Client: The target is an HTH marR-type domain-containing protein from Planctomycetota.

Target sequence: MIASGTGISIEDLAHRLIETVAQLGVPMPRVRRRHGDLKEDEFLTLSILYQHETLIVGDIQRQLGVLPAQMSRIIRSLEDRVQPLIACRINPQDKRKIDVVLTPAGVQAHQDHQAGRVQAVAGLLSRLPEEDIDDLQRLLEKVHELIIAHV

Starting nanobody, numbered sequentially along the chain: EVQLVESGGGLVQPGGSLRLSCAASGRTSSLAMMAWFRQAPGQEREFVAGIDQEYDLELYADSVRGRFTNSRDNSKNTLYLQMNSLRAEDTAVYYCAAADAGSDDDDDFESDFQYWGQGTLVTVSS

The predicted pose of the binder on its target:
Amino acid sequence: MIASGTGISIEDLAHRLIETVAQLGVPMPRVRRRHGDLKEDEFLTLSILYQHETLIVGDIQRQLGVLPAQMSRIIRSLEDRVQPLIACRINPQDKRKIDVVLTPAGVQAHQDHQAGRVQAVAGLLSRLPEEDIDDLQRLLEKVHELIIAHV
Amino acid sequence: EVQLVESGGGLVQPGGSLRLSCAASGRTSSLAMMAWFRQAPGQEREFVAGIDQEYDLELYADSVRGRFTNSRDNSKNTLYLQMNSLRAEDTAVYYCAAADAGSDDDDDFESDFQYWGQGTLVTVSS
Repeated sequence: MIASGTGISIEDLAHRLIETVAQLGVPMPRVRRRHGDLKEDEFLTLSILYQHETLIVGDIQRQLGVLPAQMSRIIRSLEDRVQPLIACRINPQDKRKIDVVLTPAGVQAHQDHQAGRVQAVAGLLSRLPEEDIDDLQRLLEKVHELIIAHV
Repeated sequence: EVQLVESGGGLVQPGGSLRLSCAASGRTSSLAMMAWFRQAPGQEREFVAGIDQEYDLELYADSVRGRFTNSRDNSKNTLYLQMNSLRAEDTAVYYCAAADAGSDDDDDFESDFQYWGQGTLVTVSS
């Protein structure tokens, strides 16, 4: 265990960071389920498709890091709706593969969910002093650079 | 290698139903997809329906969606196509096809499905 200059171990800090990030992903109880809640893996799937427009199922699965059975459940959950959020079709370049695309409803659901999450987190962050917000911004940028370099 | 044998074709009146079967044998564990194609006289072969082997996701051509249903019996390595509300334009030879899971990196090789059955004739006539 390696202690930092503040007396907290790096392991303890990592545990606190992981726990805090997980807590940010949990909706506030009074607003949970009001706007057709997306599960985290469903939202992440829509986000991936929003960035890439069309992907095969295997690419989505690899980016999510989930098992094939879990990928199947996510796809069915997004497709089996009164207004489906995604559509699956055979890949025209390789008919062994399945393309997944966002529907217009899927684009809207992604945007609504993301806006809601950003607004909720922004509400929490607005309670911090300006100095702490500046520190958070600086530290988030440094951590992001470390993550990119690790990849 | 994989061998595919179709059955269940025949003559049916418009609005009727048929159920096609495709029995697969051989090295079926390596398959990525099993599918149904059809070819009417003077037309190109077209995709009808399929099931992805890894995710069990079902695919349908728009012309048959809601009328045809894929299903699979893994214990018998058999793919079924339930065809309901048949129309004259559904008349064709129906082929079962299967594709290996492996990626083909050869850009000159365009075959997506390596294994094909002999076909079974479906005739829809008034």

Consultant: All the structures and binding outcomes here are computed, and none is measured.

Client: The first step makes two replacements in the nanobody, Tyr55Asp in CDR2 and Phe113Ile in CDR3. What happens?

Consultant: Predicted affinity decreases. In the parent, the best design so far, Tyr55 lies against the target's Val57, Gln61, Pro68 and Met71, hydrogen-bonding to Gln61 and, through the backbone, Ser72. Phe113 rests on target Lys95. The variant has no reliable pose, and either lost ring could be responsible.

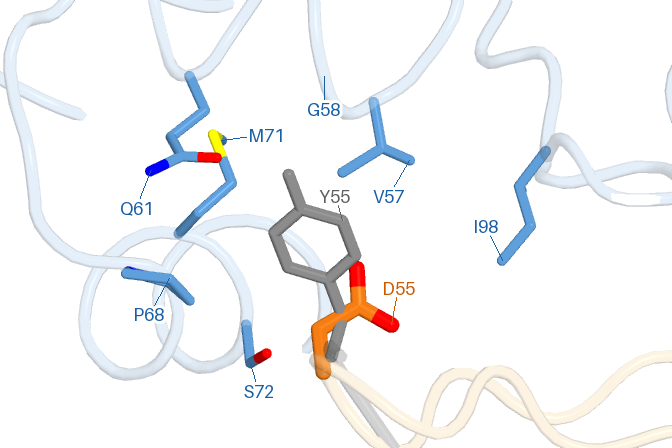
Tyr55Asp overlaid on the parent's pose near Gln61, Pro68 and Met71, with the old side chain gray, the new one orange and target residues blue. Here and below, any dashes link polar atoms that lie close in one sampled model; the text goes by what most predictions agree on, which may be fewer bonds.

Client: What about Leu57Ile in CDR2 with Phe109Gly in CDR3?

Consultant: The pair comes out ahead in the prediction and becomes the parent. Ile57 keeps leucine's contacts with target Val57, Ile75 and Ile98 and adds Cys88, although the binder's Asp56 loses a backbone hydrogen bond to target Arg76. Position 109 makes no lasting contact before or after. Isoleucine's branching may suit this hydrophobic patch, but neither replacement can be credited alone.

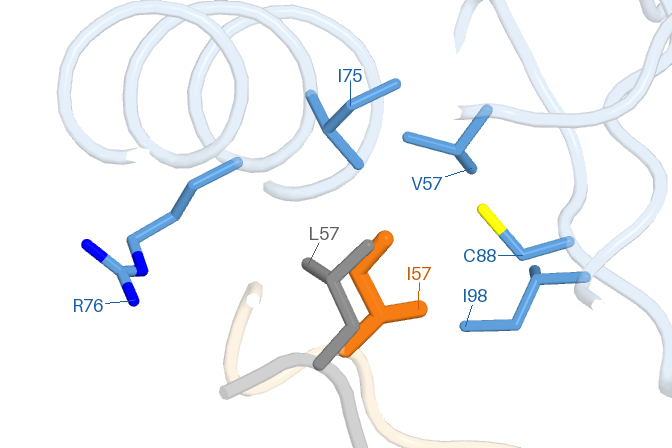
Leu57Ile among target Val57, Ile75, Cys88 and Ile98.

Client: And Ile57Met with Asp100Gly in CDR3?

Consultant: This one falls behind in the prediction. Methionine touches the same target residues as isoleucine. Gly100 makes a backbone hydrogen bond to target Arg96, which the aspartate only grazes, and binder Asp56 gains a salt bridge and a backbone hydrogen bond with Arg76. The contacts do not explain the loss.

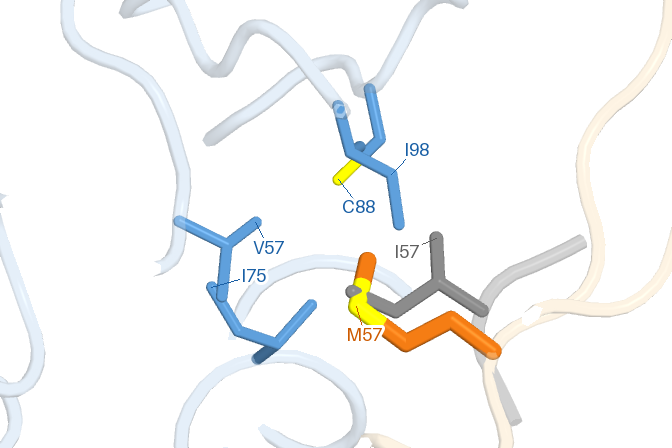
Ile57Met beside target Val57, Ile75, Cys88 and Ile98.

Client: How does Glu58Val in CDR2 fare with Asp112Tyr in CDR3?

Consultant: Predicted affinity drops, and the placement becomes uncertain. Glu58 has no stable target contact. Asp112 sits near the like-charged target Asp94 but also hydrogen-bonds to the backbone of Lys95. Losing that bond might outweigh any relief of repulsion, though the valine could also matter.

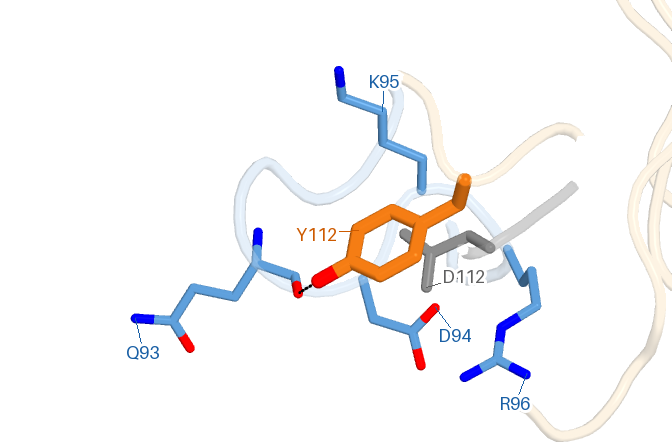
Asp112Tyr by target Asp94, Lys95 and Arg96.

Client: What does Tyr55Val do alone?

Consultant: It comes out far behind in the prediction, without a dependable pose. Valine is hydrophobic, but probably too short to span the helical surface from target Val57 to Met71, and its side chain cannot hydrogen-bond to Gln61.

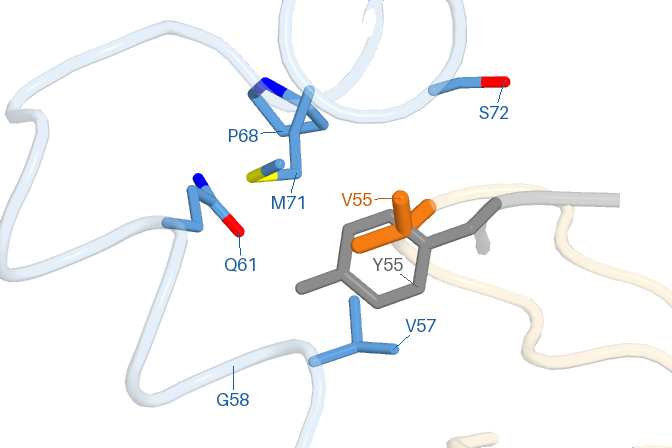
Tyr55Val facing target Val57, Gln61, Pro68 and Met71.

Client: And Asp100Arg?

Consultant: Predicted affinity decreases sharply, and no pose is trustworthy. Asp100 only brushes target Arg96, so direct contacts explain little. A positive charge may be unwelcome near that basic loop, or the aspartate may help shape CDR3.

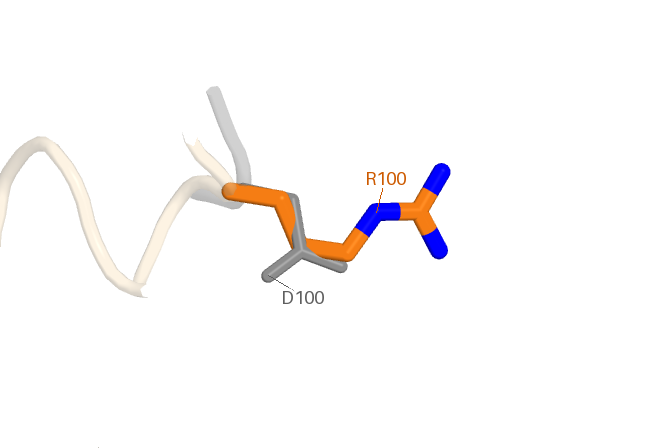
Asp100Arg overlaid on the parent's pose, with no target residue close enough to draw.

Client: Suppose Ile57Pro is paired with Asp104Ser in CDR3.

Consultant: The prediction puts that far behind, with no settled pose. Proline could distort CDR2 where Ile57 meets the hydrophobic patch. Serine cannot keep Asp104's salt bridge to target Arg96, though it removes a like charge near Asp94. Their effects cannot be separated.

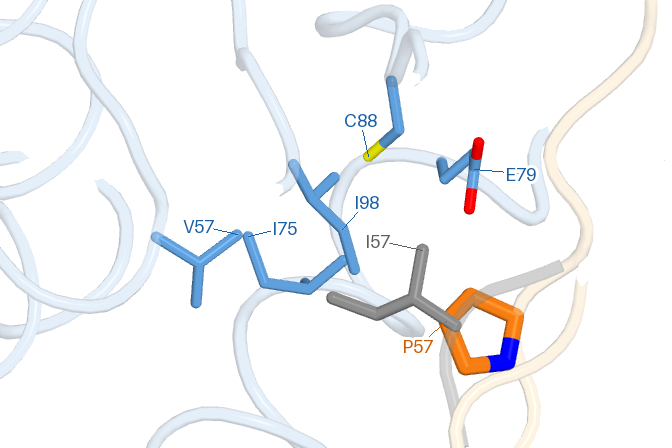
Ile57Pro overlaid on the parent's pose near target Val57, Ile75, Cys88 and Ile98.

Client: What about Leu59Phe in CDR2?

Consultant: There is a large decrease in predicted affinity. Leu59 nestles against the target's strands at Cys88, Arg89, Ile90 and Ile98, while the variant cannot be placed reliably. A rigid ring may be too bulky there.

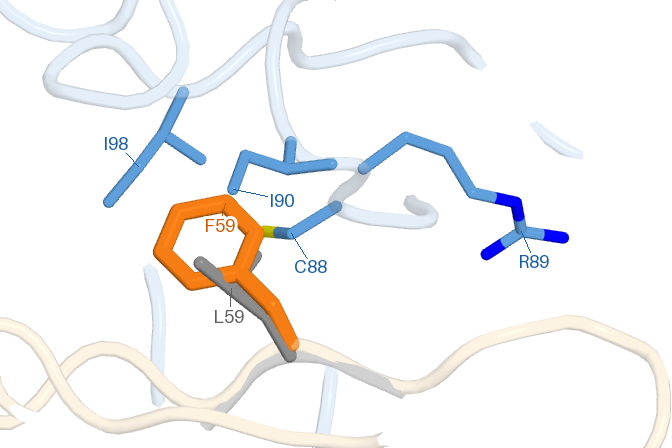
Leu59Phe overlaid on the parent's pose at target Cys88, Arg89, Ile90 and Ile98.

Client: How about Tyr55Arg with Asp112Glu?

Consultant: They land far behind in the prediction, with the binding mode unresolved. Arginine puts a charge on the largely nonpolar surface that tyrosine covers. Glutamate keeps the negative charge at 112, but its extra length might upset the bond to target Lys95.

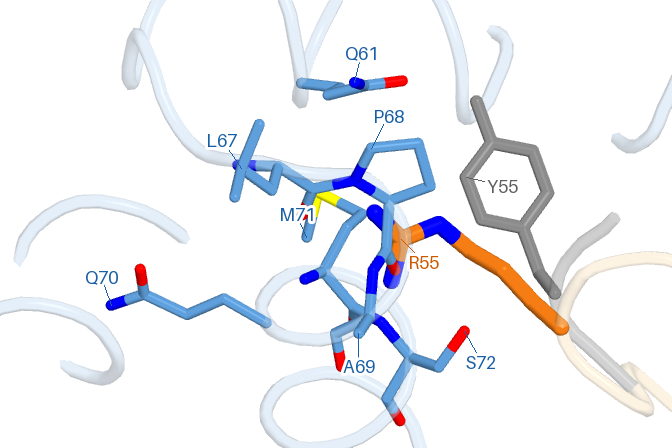
Tyr55Arg overlaid on the parent's pose near target Gln61, Pro68, Met71 and Ser72.

Client: And Ile57Lys with Phe113Met?

Consultant: Predicted affinity goes down, again without a credible pose. Lysine brings a charge to the hydrophobic patch around target Ile75, and methionine replaces the ring lying on Lys95. Either could be costly.

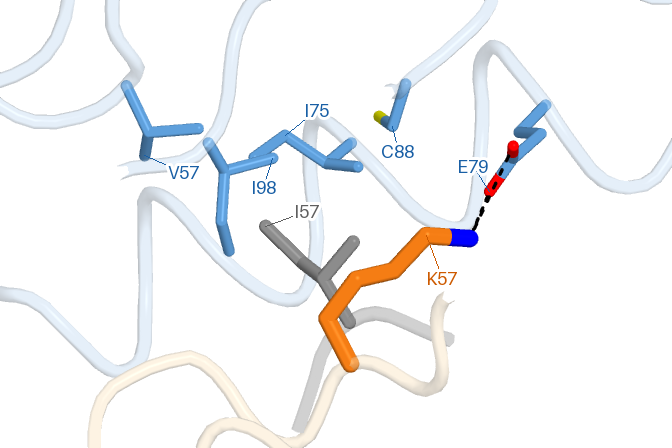
Ile57Lys near target Val57, Ile75, Glu79 and Ile98.

Client: What does Glu110Asn in CDR3 do?

Consultant: Predicted affinity increases, and this becomes the parent. Glu110 only skims target Lys95, Asn110 has no persistent contact at this stage, and binder Asp104 loses its salt bridge to Arg96. The contacts do not account for the gain; removing a charge from this very acidic CDR3 may change how it settles.

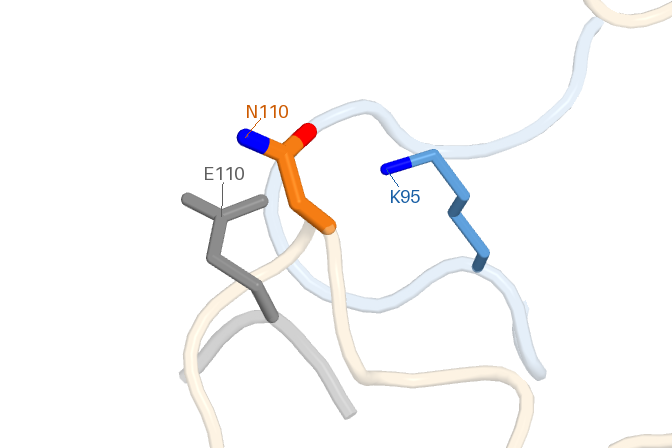
Glu110Asn near target Lys95.

Client: And Glu54Thr in CDR2?

Consultant: The prediction is essentially level, so the parent stays. Glutamate lightly touches target Gln61, Pro68 and Ser72, whereas threonine sits against Pro68. That added packing brings no clear benefit.

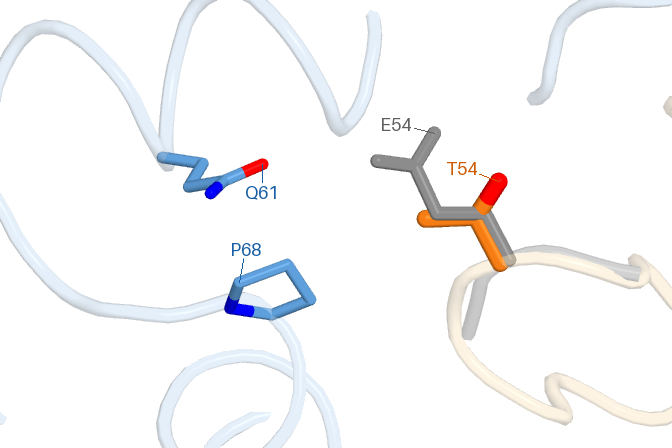
Glu54Thr beside target Gln61 and Pro68.

Client: What about Ala99Ile in CDR3?

Consultant: It comes out far ahead in the prediction and is carried forward. Alanine touches target Arg96, while isoleucine reaches Lys95 too, plausibly using the nonpolar stems of both side chains. Binder Ala101 gains a backbone hydrogen bond to Arg96, and Ser111 pairs backbone to backbone with Lys95. Binder Asp112 gives up its bond to the Lys95 backbone but also leaves the like-charged Asp94. The larger side chain seems to reseat CDR3 on the target loop.

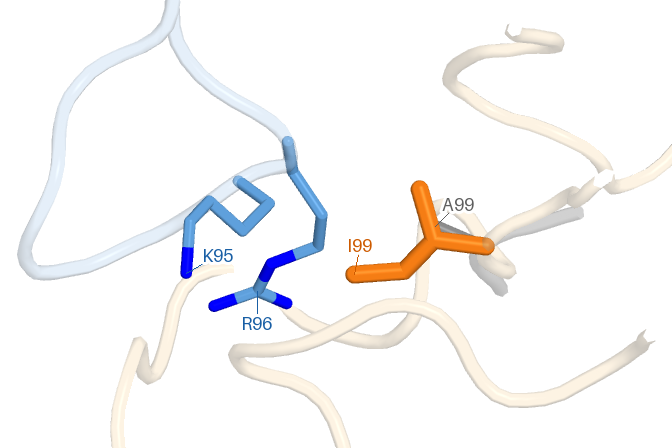
Ala99Ile against target Lys95 and Arg96.

Client: How does Tyr55Glu fare with Ser103Asp in CDR3?

Consultant: Predicted affinity falls steeply. Glu55 retains target Val57, Pro68 and the backbone bond to Ser72, but loses Gln61 and Met71. Position 103 goes from grazing Arg96 to no regular contact. The missing ring is the likelier cause, though it is not isolated here.

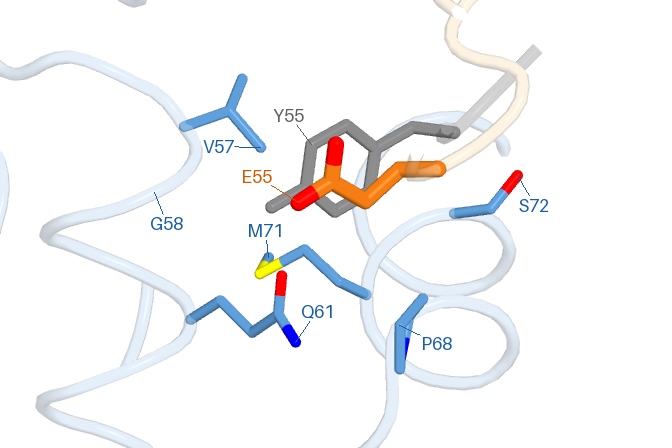
Tyr55Glu facing target Val57, Gln61, Pro68 and Met71.

Client: And Tyr55Thr?

Consultant: It comes out behind in the prediction. Threonine keeps only target Pro68 and the backbone bond to Ser72. Elsewhere contacts shift: binder Arg65 gains a salt bridge to Glu79, Glu54 meets Pro68, Ile57 trades Cys88 for Ser72, and Met33 leaves Ile90. The gains apparently cannot make up for the ring.

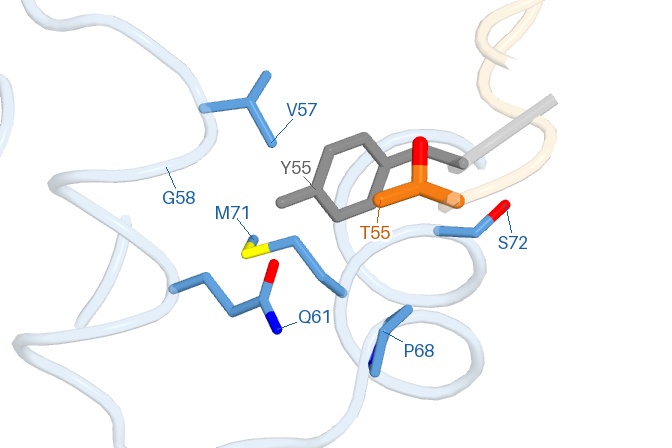
Tyr55Thr near target Pro68 and Ser72.

Client: What about Gly102Ser in CDR3?

Consultant: Predicted affinity is about unchanged, and the parent is kept. Both residues sit at the fringe of target Arg96. Binder Ser111 adds a backbone hydrogen bond with Gln93, to no evident advantage.

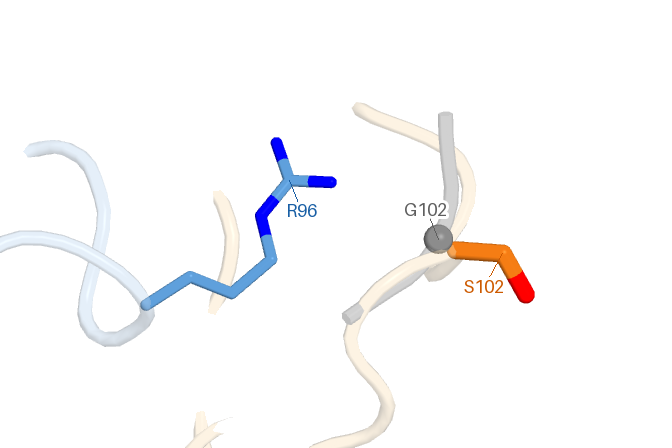
Gly102Ser near target Arg96.

Client: And Tyr55Leu with Ile99Tyr?

Consultant: Together they trail far behind in the prediction. Leu55 keeps target Val57, Pro68, Met71 and Ser72 but loses Gln61. Tyr99 lies on Arg96 and hydrogen-bonds to its backbone, yet no longer reaches Lys95. Binder Ala32 and Ala101 lose Arg96, and Met33 loses Ile98. Both sites are disturbed, so neither takes sole blame.

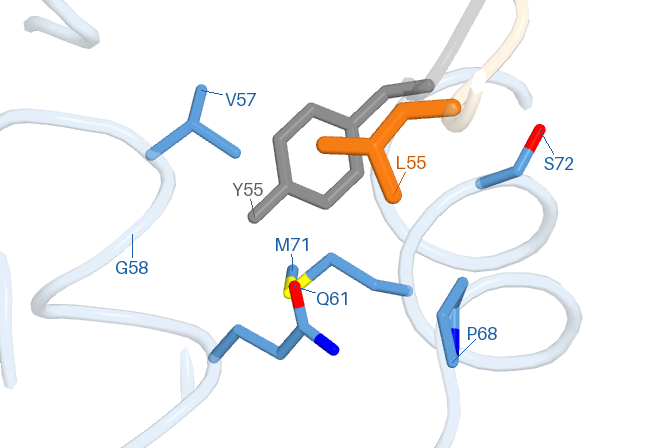
Tyr55Leu against target Val57, Pro68 and Met71.

Client: What does Leu59Phe do on the current parent?

Consultant: Predicted affinity again decreases greatly. The nanobody adopts a different pose, with Phe59 off the strands and on target Val57, Gln61, Pro68, Met71 and Ser72, the surface Tyr55 occupies in the parent. This also suggests that the ring fits poorly in leucine's place.

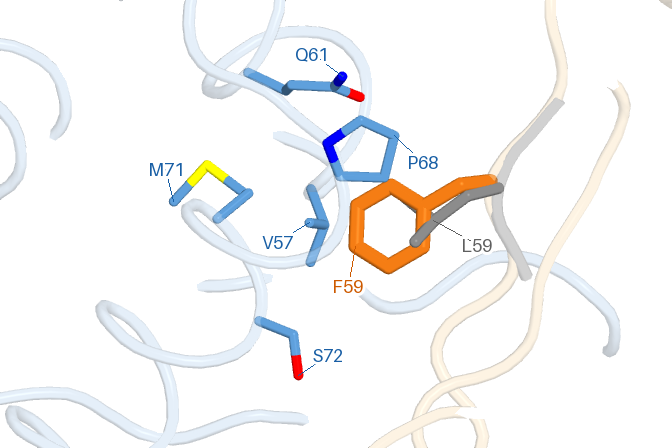
Leu59Phe with the parent overlaid on the new pose, near target Val57, Gln61, Pro68, Met71 and Ser72.

Client: Which design is best overall?

Consultant: The one carrying Leu57Ile, Ala99Ile, Phe109Gly and Glu110Asn. It comes out far ahead of the start in the prediction, with a confidently modelled interface.

Its sequence is: EVQLVESGGGLVQPGGSLRLSCAASGRTSSLAMMAWFRQAPGQEREFVAGIDQEYDIELYADSVRGRFTNSRDNSKNTLYLQMNSLRAEDTAVYYCAAIDAGSDDDDDGNSDFQYWGQGTLVTVSS

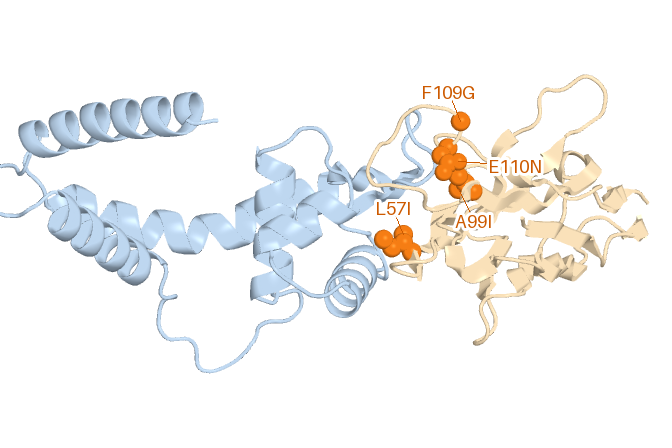
The final complex, with the target pale blue, the binder pale orange and side chains that differ from the start as orange spheres.

Client: What does this target want from a binder?

Consultant: The predictions favor a CDR2 that covers both helices and strands. Tyrosine at 55 offers a broad ring for the surface around target Pro68 and Met71, plus a hydrogen bond to Gln61. Medium-sized aliphatic side chains suit the neighboring patch: isoleucine at 57 against target Val57, Ile75, Cys88 and Ile98, and leucine at 59 on the strands. Binder Met33, Phe47 and Phe113 add packing on target Ile90.

At the target's Lys95 and Arg96, the predictions favor isoleucine at 99, backed by hydrogen bonds involving the backbone at binder positions 101, 110 and 111, and a salt bridge from Asp112 to Lys95. They prefer asparagine to glutamate at 110, while the replacements at 54 and 102 make little difference.

They disfavor replacing Tyr55, phenylalanine at 59 and arginine at 100. Methionine, proline and lysine at 57 and tyrosine at 99 also look unpromising, though each appears only alongside another replacement.